The target is a zinc finger CGNR domain-containing protein from Actinomycetes. The site on it combines a helical face with strands near the start of the chain and the neighbouring loops.

Target sequence: MTGQWVDGHDGGRRLFEAGAPSLDFAATAPGGLGDTGGELLATATTLDAWLAERHPQLTITPASEGDLRDARLLREAIDRLARARADHDPLEPDDIDTVNLYAASPDIPPALDGGRRQAGAGRIRVAQALSALARDAVEVLAADDADRIRRCAADDCRTVYRDTSRTGSRRWCSMQRCGNRAKVRAHRARTRTEAS

The binder is a nanobody, and we number its residues sequentially along the chain, without an antibody numbering scheme.

Starting sequence: DVQLVESGGGLVHPGGSLRLSCAASGRNFRIFNFGWFRQAPGKDREFVAAIRGDEGTTYYADSVQGRFTISRDNDKNSVYLQMNSLKPEDTAVYYCAAGYIYHTGVRPEDFNYWGRGTQVTVSS

Folding the sequences together gives this model.
Amino acid sequence: MTGQWVDGHDGGRRLFEAGAPSLDFAATAPGGLGDTGGELLATATTLDAWLAERHPQLTITPASEGDLRDARLLREAIDRLARARADHDPLEPDDIDTVNLYAASPDIPPALDGGRRQAGAGRIRVAQALSALARDAVEVLAADDADRIRRCAADDCRTVYRDTSRTGSRRWCSMQRCGNRAKVRAHRARTRTEAS
Amino acid sequence: DVQLVESGGGLVHPGGSLRLSCAASGRNFRIFNFGWFRQAPGKDREFVAAIRGDEGTTYYADSVQGRFTISRDNDKNSVYLQMNSLKPEDTAVYYCAAGYIYHTGVRPEDFNYWGRGTQVTVSS
């Protein structure tokens, strides 16, 4: 599971899964899922927490202020590219360059458990986690099924997701929040029309 | 992972005081918000108090505001709930909970890890 729990409009908490780790990362930006409207990665420590939840078997070196700035820059580039893909617009070369820059750095290598000469085993730097997110973004944006990258159908939600459903029919970033709210609005609109 | 162990529960007369402790072990203590929840028999688990890890802001349920104080000690990796002016309706199992600090709410879903609970009984 690569999603994150976020606040919803109805006061409930929703599990958000954008369909890819890089899109989950993009959704932490202001205007993402839920009614927070604010920055989920407000401090270096919130970045540490967000990454730690997604890497439960690793210890992450605490993020510097520079790591936080890097994370936000990468996140914004991914978000703009994903929106452009969803809108069938050209991808901005500066954003492509940003994602490629972070993807070029070492990511999180696979490892076997139980070795004896593992100084720093099970530990990663924030830059390695950012590289993994950037590499995921490259794969998601270049995939044959990139037409499944979509904007949430709710008019008050700016989240971009990848539809991983079998039929390709997902219209909202979260049915529990955005889908239900859209269905309630459609019902109320029909009720008003019938009453006229 | 983080493990949470509550202690300090017991039997107390109305108007009395108790101090609950929650020892946290495992991951870096500072990346978590902490909360106390309680559950009386036959009732849903309810929020009591929370303290944020980043700036230490505290939140309280209306029913305990002014009577209970949550605090944390980052050196001892511990969270406390000072409970004063206890009432029979405070009788419940009290749970310590930890949620990653980027979670903004105080509902049970905002917390990833839970202790096993400690019983508080307020009776004559």
């Amino acid at each position: 599971m690569t999603g994150q729990w976020v606040d919803g409009h109805d006061g409930g908490r929703r599990l958000f899964e954008a369909g890819a780790p890089s899109l989950d990362f993009a959704a932490t930006a202001p205007g993402g899922l839920g009614d927070t409207g604010g920055e989920l990665l407000a401090t270096a420590t919130t970045l540490d927490a967000w990454l730690a939840e997604r890497h439960p078997q690793l210890t992450i070196t605490p993020a510097s202020e520079g790591d936080l700035r890097d994370a936000r820059l990468l996140r914004e580039a991914i978000d703009r590219l994903a929106r452009a893909r969803a809108d069938h617009d050209p991808l901005e070369p500066d954003d492509i360059d940003t994602v490629n820059l972070y993807a070029a750095s070492p990511d999180i290598p696979p490892a076997l458990d139980g070795g004896r000469r593992q100084a720093g085993a099970g530990r990663i730097r924030v830059a390695q986690a950012l590289s993994a997110l950037a590499r995921d973004a490259v794969e998601v944006l270049a995939a044959d099924d990139a037409d499944r990258i979509r904007r949430c159908a709710a008019d008050d939600c700016r989240t971009v997701y990848r539809d991983t459903s079998r039929t390709g029919s997902r219209r909202w970033c979260s049915m529990q929040r955005c889908g239900n709210r859209a269905k309630v609005r459609a019902h109320r609109a029909r009720t008003r029309t019938e009453a006229s | 992972d983080v493990q949470l162990v509550e202690s300090g529960g017991g039997l107390v007369h109305p108007g009395g005081s108790l101090r609950l402790s929650c020892a946290a072990s495992g991951r870096n203590f500072r990346i978590f918000n902490f909360g106390w929840f309680r559950q009386a028999p036959g009732k849903d688990r309810e929020f009591v108090a929370a303290i944020r890890g980043d700036e230490g802001t505290t939140y309280y349920a209306d029913s305990v505001q002014g009577r209970f104080t949550i605090s944390r000690d980052n050196d001892k990796n511990s969270v406390y709930l000072q409970m004063n002016s206890l009432k029979p309706e405070d009788t419940a199992v009290y749970y310590c909970a930890a949620g990653y600090i980027y979670h903004t709410g105080v509902r049970p879903e905002d917390f990833n890890y839970w202790g096993r609970g400690t019983q508080v009984t307020v009776s004559s």

Every structure and outcome here comes from computation, and none has been measured in the laboratory.

At the outset, the binder's CDR3 loop spans the site. Its Tyr100, Ile101 and Tyr102 lie against the target's helix from Thr45 to Arg54, while later residues in the loop reach the target's Asp7, Gly11 and Arg13. CDR1 adds contacts along the helix and just beyond it. We compare each trial with the baseline, the best design so far.

The first trial changes the binder's Tyr100 to Leu, and is predicted to weaken binding sharply. The tyrosine rests against the target's Ala49 and Glu53, whereas the leucine variant cannot be placed with confidence. A broad, flat ring probably covers this part of the helix better than a shorter, branched side chain.

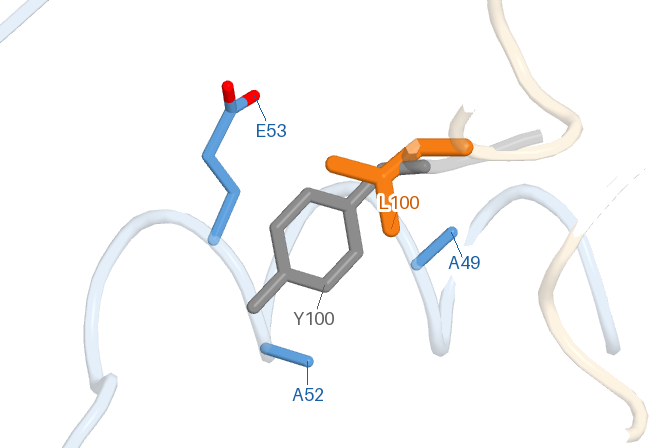
Tyr100 to Leu beside the target's Ala49, Ala52 and Glu53, with the old side chain gray, the new one orange and target residues blue. Here and below, any dashes link polar atoms that lie close in one sampled model; the text counts only contacts that most of the models share.

In CDR2 we change Asp54 to Glu, and predicted binding is improved. The aspartate has no lasting contact, but the glutamate packs against the target's Thr43 and Thr45 and hydrogen-bonds to both. One extra methylene appears to bring the carboxylate within reach. The gain comes even though the binder's Arg30 loses its salt bridge to the target's Asp48 and its His103 leaves the target's Arg13. Glu54 joins the baseline.

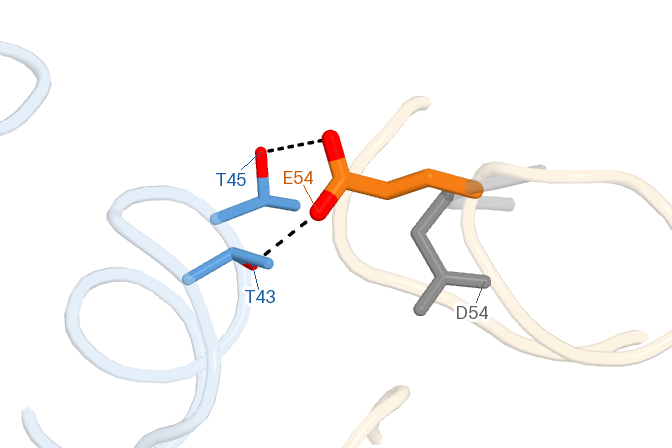
Asp54 to Glu, with the target's Thr43 and Thr45.

With Arg107 to Lys in CDR3, predicted binding is essentially unchanged. In this baseline the arginine has no steady partner, and the lysine only grazes the target's Gly11 and Gly12. The binder's Tyr102 also loses a hydrogen bond to the target's Arg54, while bonds to the target's Arg13 appear. We keep arginine.

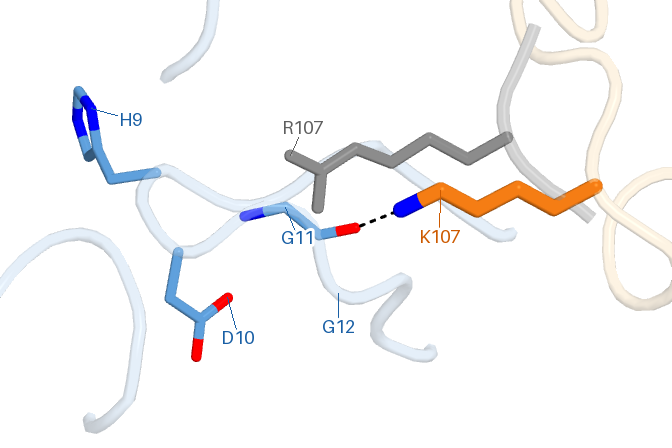
Arg107 to Lys near the target's His9, Asp10, Gly11 and Gly12.

Changing the binder's Asn112 to Gly also leaves predicted binding about the same. Asparagine brushes the target's Glu53, and glycine brushes its Arg13. This side chain seems to contribute little, and the edit is set aside.

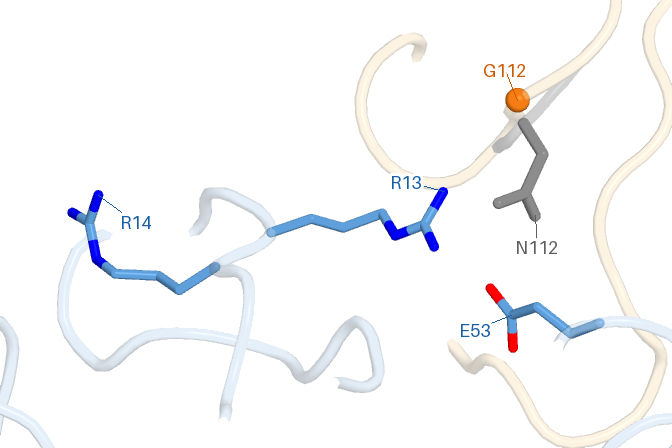
Asn112 to Gly, with the target's Arg13, Arg14 and Glu53.

At the same position, Asn112 to Trp is predicted to impair binding severely. The indole does pack against the target's Trp5 and Arg13, but the binder shifts, and its Arg27 loses a hydrogen bond to the backbone of the target's Leu58. Since glycine is tolerated, the likely trouble is bulk that can only fit by displacing the binder.

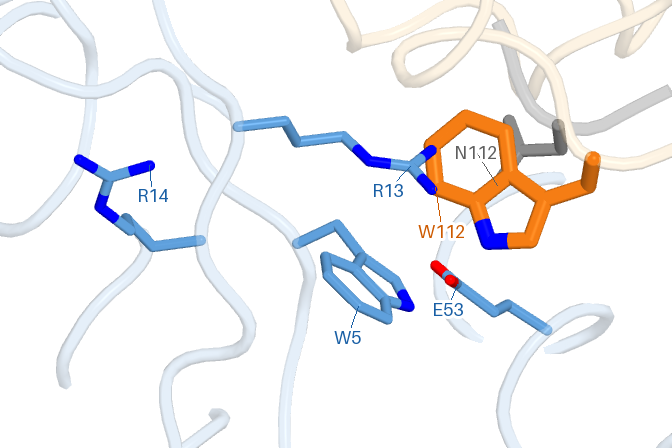
Asn112 to Trp, with the target's Trp5, Arg13, Arg14 and Glu53.

Back in CDR2, Glu54 to Ala is inferior by the score. The packing and hydrogen bonds with the target's Thr43 and Thr45 disappear. Neither alanine nor aspartate holds these threonines, which suggests that the position needs both length and a hydrogen-bonding tip.

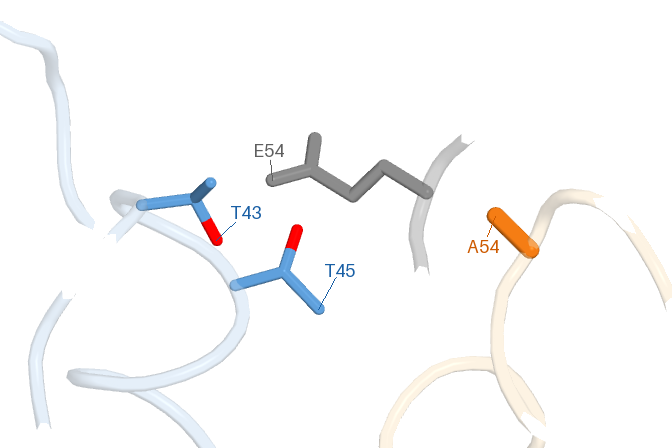
Glu54 to Ala beside the target's Thr43 and Thr45.

Next we change the binder's Ile101 to Tyr, which is predicted to diminish binding greatly. Isoleucine sits against the target's Thr45 and Thr46, and with tyrosine no reliable binding arrangement emerges. A compact hydrophobic group plausibly suits the threonine methyls, where a long ring may not fit.

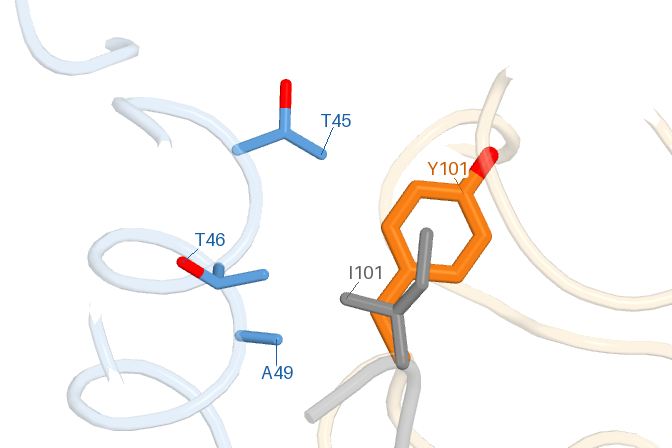
Ile101 to Tyr, with the target's Thr45, Thr46 and Ala49.

For Glu109 to His in the binder, predicted binding holds steady. Glutamate packs against the target's Arg13. Histidine does too, and adds a backbone hydrogen bond to it, along with packing and a hydrogen bond at the target's Asp7. These added contacts bring no evident gain, so glutamate stays.

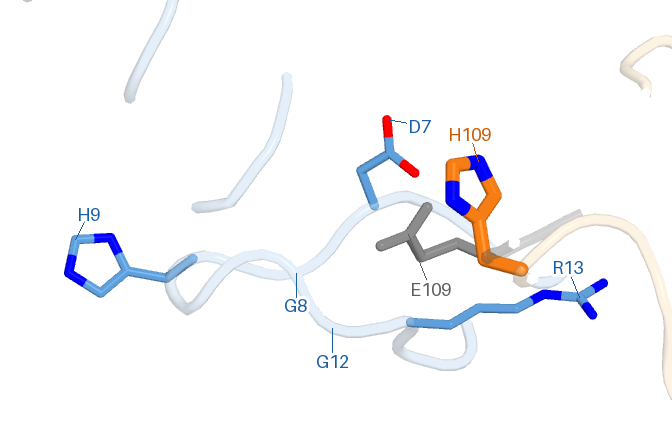
Glu109 to His, with the target's Asp7, Gly8, His9, Gly12 and Arg13.

Changing the binder's Tyr102 to Phe is predicted to weaken binding drastically. The tyrosine packs against the target's Thr46, Ala49 and Trp50 and hydrogen-bonds to its Glu53 and Arg54. Phenylalanine lacks only the hydroxyl, yet the docking becomes uncertain. We can infer that this polar tip helps anchor the ring.

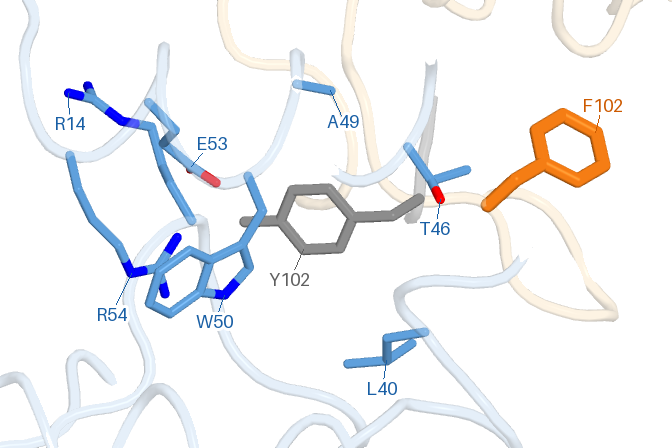
Tyr102 to Phe, laid onto the earlier design's pose, with the target's Arg14, Leu40, Thr46, Ala49, Trp50, Glu53 and Arg54.

The binder's Glu109 to Tyr is about level with the baseline by the score. Where glutamate leans on the target's Arg13, tyrosine spreads across Gly11, Gly12 and Arg13, with hydrogen bonds involving the backbone. Three quite different side chains perform alike here, so the position looks permissive. The baseline stands.

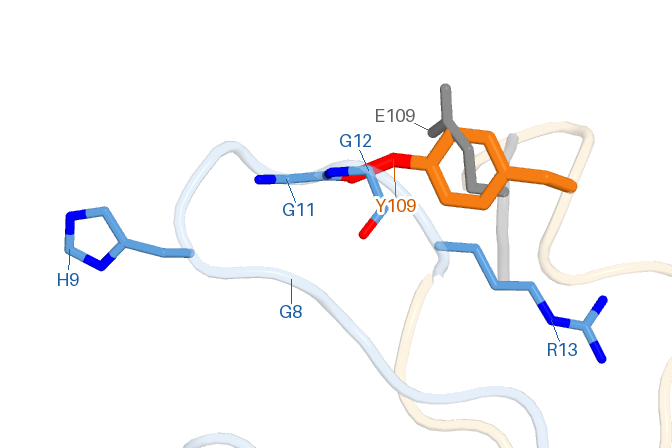
Glu109 to Tyr, with the target's Gly8, His9, Gly11, Gly12 and Arg13.

When we change the binder's Tyr102 to Arg, predicted binding is greatly reduced. Arginine still touches the target's Ala49 and Trp50, forms a salt bridge with Glu53 and bonds to the backbone of Trp5. But the binder moves, and both this residue and its neighbour Ile101 lose the target's Thr46. Together with phenylalanine, this suggests that neither a ring nor a polar tip is enough alone, and tyrosine supplies both.

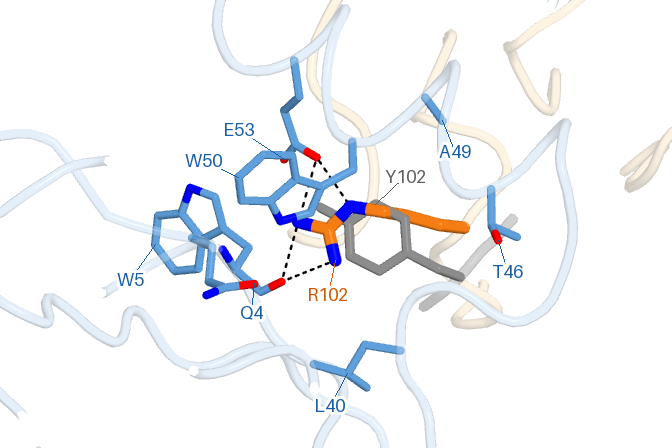
Tyr102 to Arg, with the target's Gln4, Trp5, Leu40, Thr46, Ala49, Trp50 and Glu53.

Pro108 to Ala in CDR3 makes no appreciable difference to predicted binding. Neither residue keeps contact with the target, and the loop apparently manages without proline's rigidity. The edit is not carried forward.

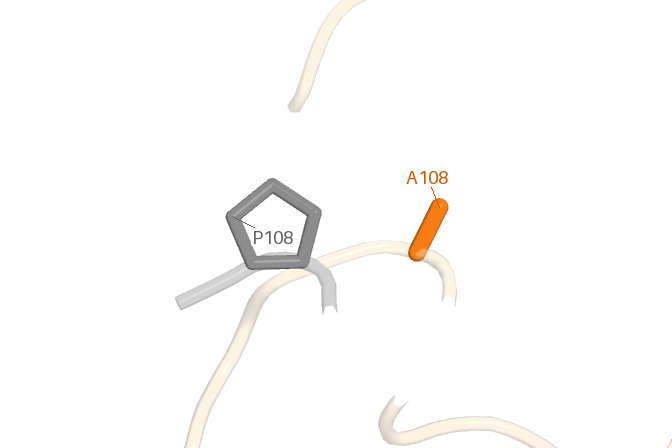
Pro108 to Ala, with no target residue close enough to draw.

Nearby, the binder's Gly105 to Asp is far inferior by the score. Glycine makes no steady target contact, yet the aspartate variant has no dependable placement. The contacts do not explain this. The loop may need glycine's backbone freedom, or may have no room for a charged side chain.

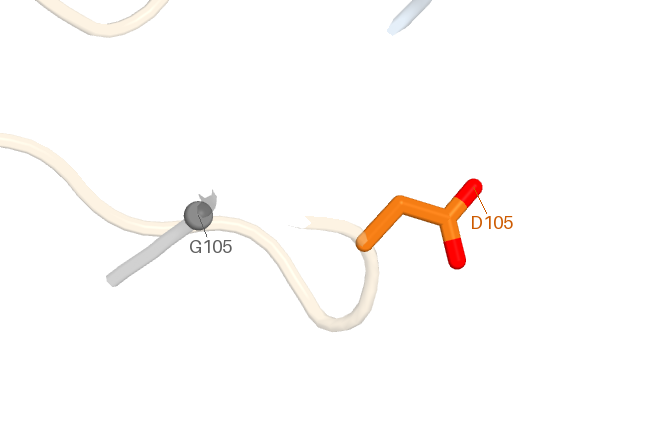
Gly105 to Asp, laid onto the earlier design's pose, with no target residue in range.

In CDR2, Arg52 to Leu is predicted to strengthen binding. Neither side chain has a lasting contact with the target, so the interface offers no direct explanation. An effect on how the binder's own loops sit is possible, but that is conjecture. Leu52 enters the baseline alongside Glu54.

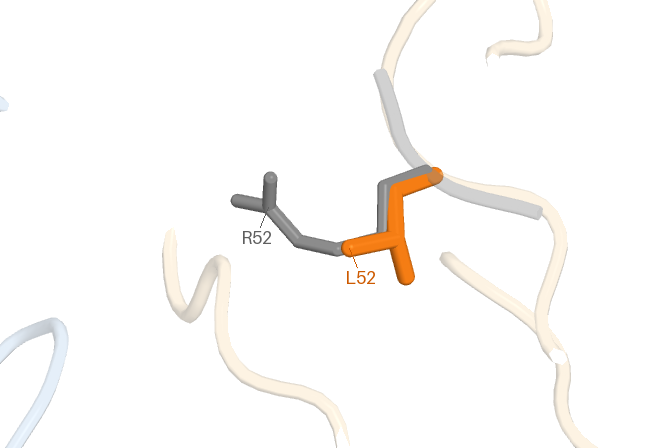
Arg52 to Leu, with no target residue near enough to show.

Changing the binder's Asp110 to Trp is predicted to boost binding. Aspartate only skims the target's Trp5. Tryptophan packs against Trp5, Val6, Asp7, Gly12 and Arg13, and hydrogen-bonds to the backbone of Gly11. The binder's Arg107 now engages too, touching the target's Gly11 and forming a salt bridge and hydrogen bond with its Asp10. The broad indole seems to suit these strands, and removing a negative charge near the target's Asp7 may also help. We carry Trp110 forward.

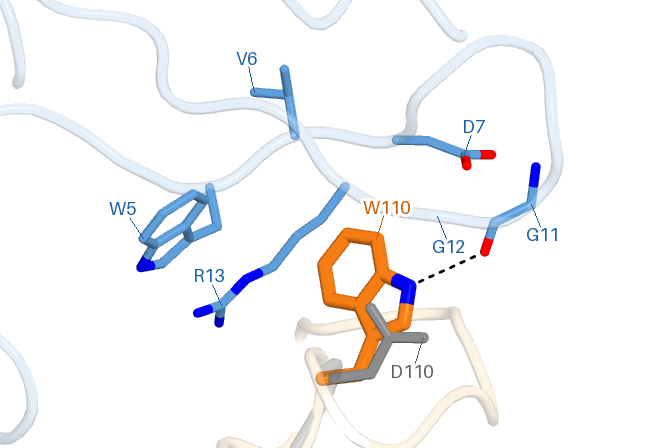
Asp110 to Trp, with the old binder laid onto the new pose beside the target's Trp5, Val6, Asp7, Gly11, Gly12 and Arg13.

On this baseline we revisit the binder's Glu54 to Ala, and it is predicted to impair binding heavily. The contacts with the target's Thr43 and Thr45 vanish again, and the salt bridge from the binder's Arg107 to the target's Asp10 goes too. The added grip on the strands evidently does not replace the hold on the threonines, so Glu54 remains.

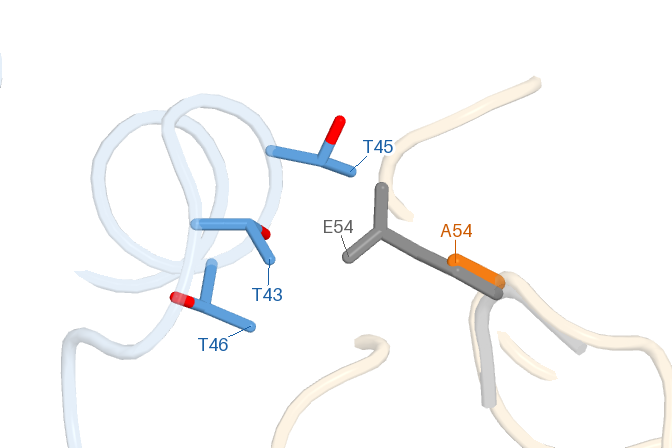
Glu54 to Ala, with the target's Thr43, Thr45 and Thr46.

In CDR1, Ile31 to Val leaves predicted binding virtually unchanged. Both side chains pack against the target's Asp48 and Ala49, so the extra carbon seems dispensable. Elsewhere, the binder's Arg27 gains contacts with the target's Gln57 and Leu58, while its Arg107 loses its bonds to the target's Asp10. We retain isoleucine.

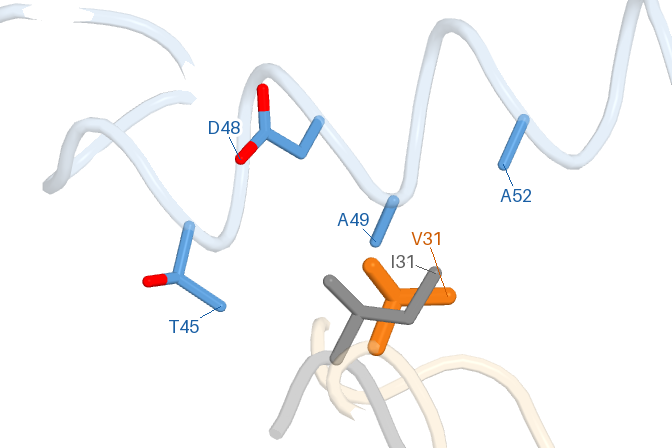
Ile31 to Val, with the target's Thr45, Asp48, Ala49 and Ala52.

The best design overall therefore carries Arg52 to Leu, Asp54 to Glu and Asp110 to Trp. It is far superior to the starting design by the score, and its interface is modelled with confidence.

Final sequence: DVQLVESGGGLVHPGGSLRLSCAASGRNFRIFNFGWFRQAPGKDREFVAAILGEEGTTYYADSVQGRFTISRDNDKNSVYLQMNSLKPEDTAVYYCAAGYIYHTGVRPEWFNYWGRGTQVTVSS

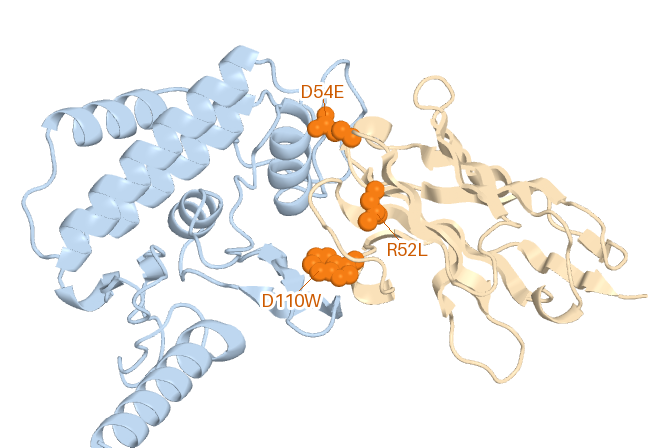
The whole final complex, with the target pale blue, the binder pale orange and the side chains that differ from the start as orange spheres.

So what does this target want from a binder? Along its helix, the predictions favor the binder's Tyr100 lying flat over Ala49 and Glu53, a compact hydrophobic Ile101 against Thr46, and Tyr102, whose ring meets Trp50 and whose hydroxyl bonds to Glu53. They favor glutamate at binder position 54, long enough to reach the target's Thr43 and Thr45, and tryptophan at binder position 110 to cover the target's strands. Leucine is preferred to arginine at binder position 52, for reasons the contacts leave open.

The binder's positions 31, 107, 108 and 109 tolerate the edits tried, although Arg107 is examined only before it pairs with the target's Asp10. The predictions argue against shortening the binder's Glu54, altering its Tyr100, Ile101 and Tyr102, replacing Gly105 with aspartate, or putting bulk at position 112. Above all, they favor new contacts that leave the existing hold on the helix intact.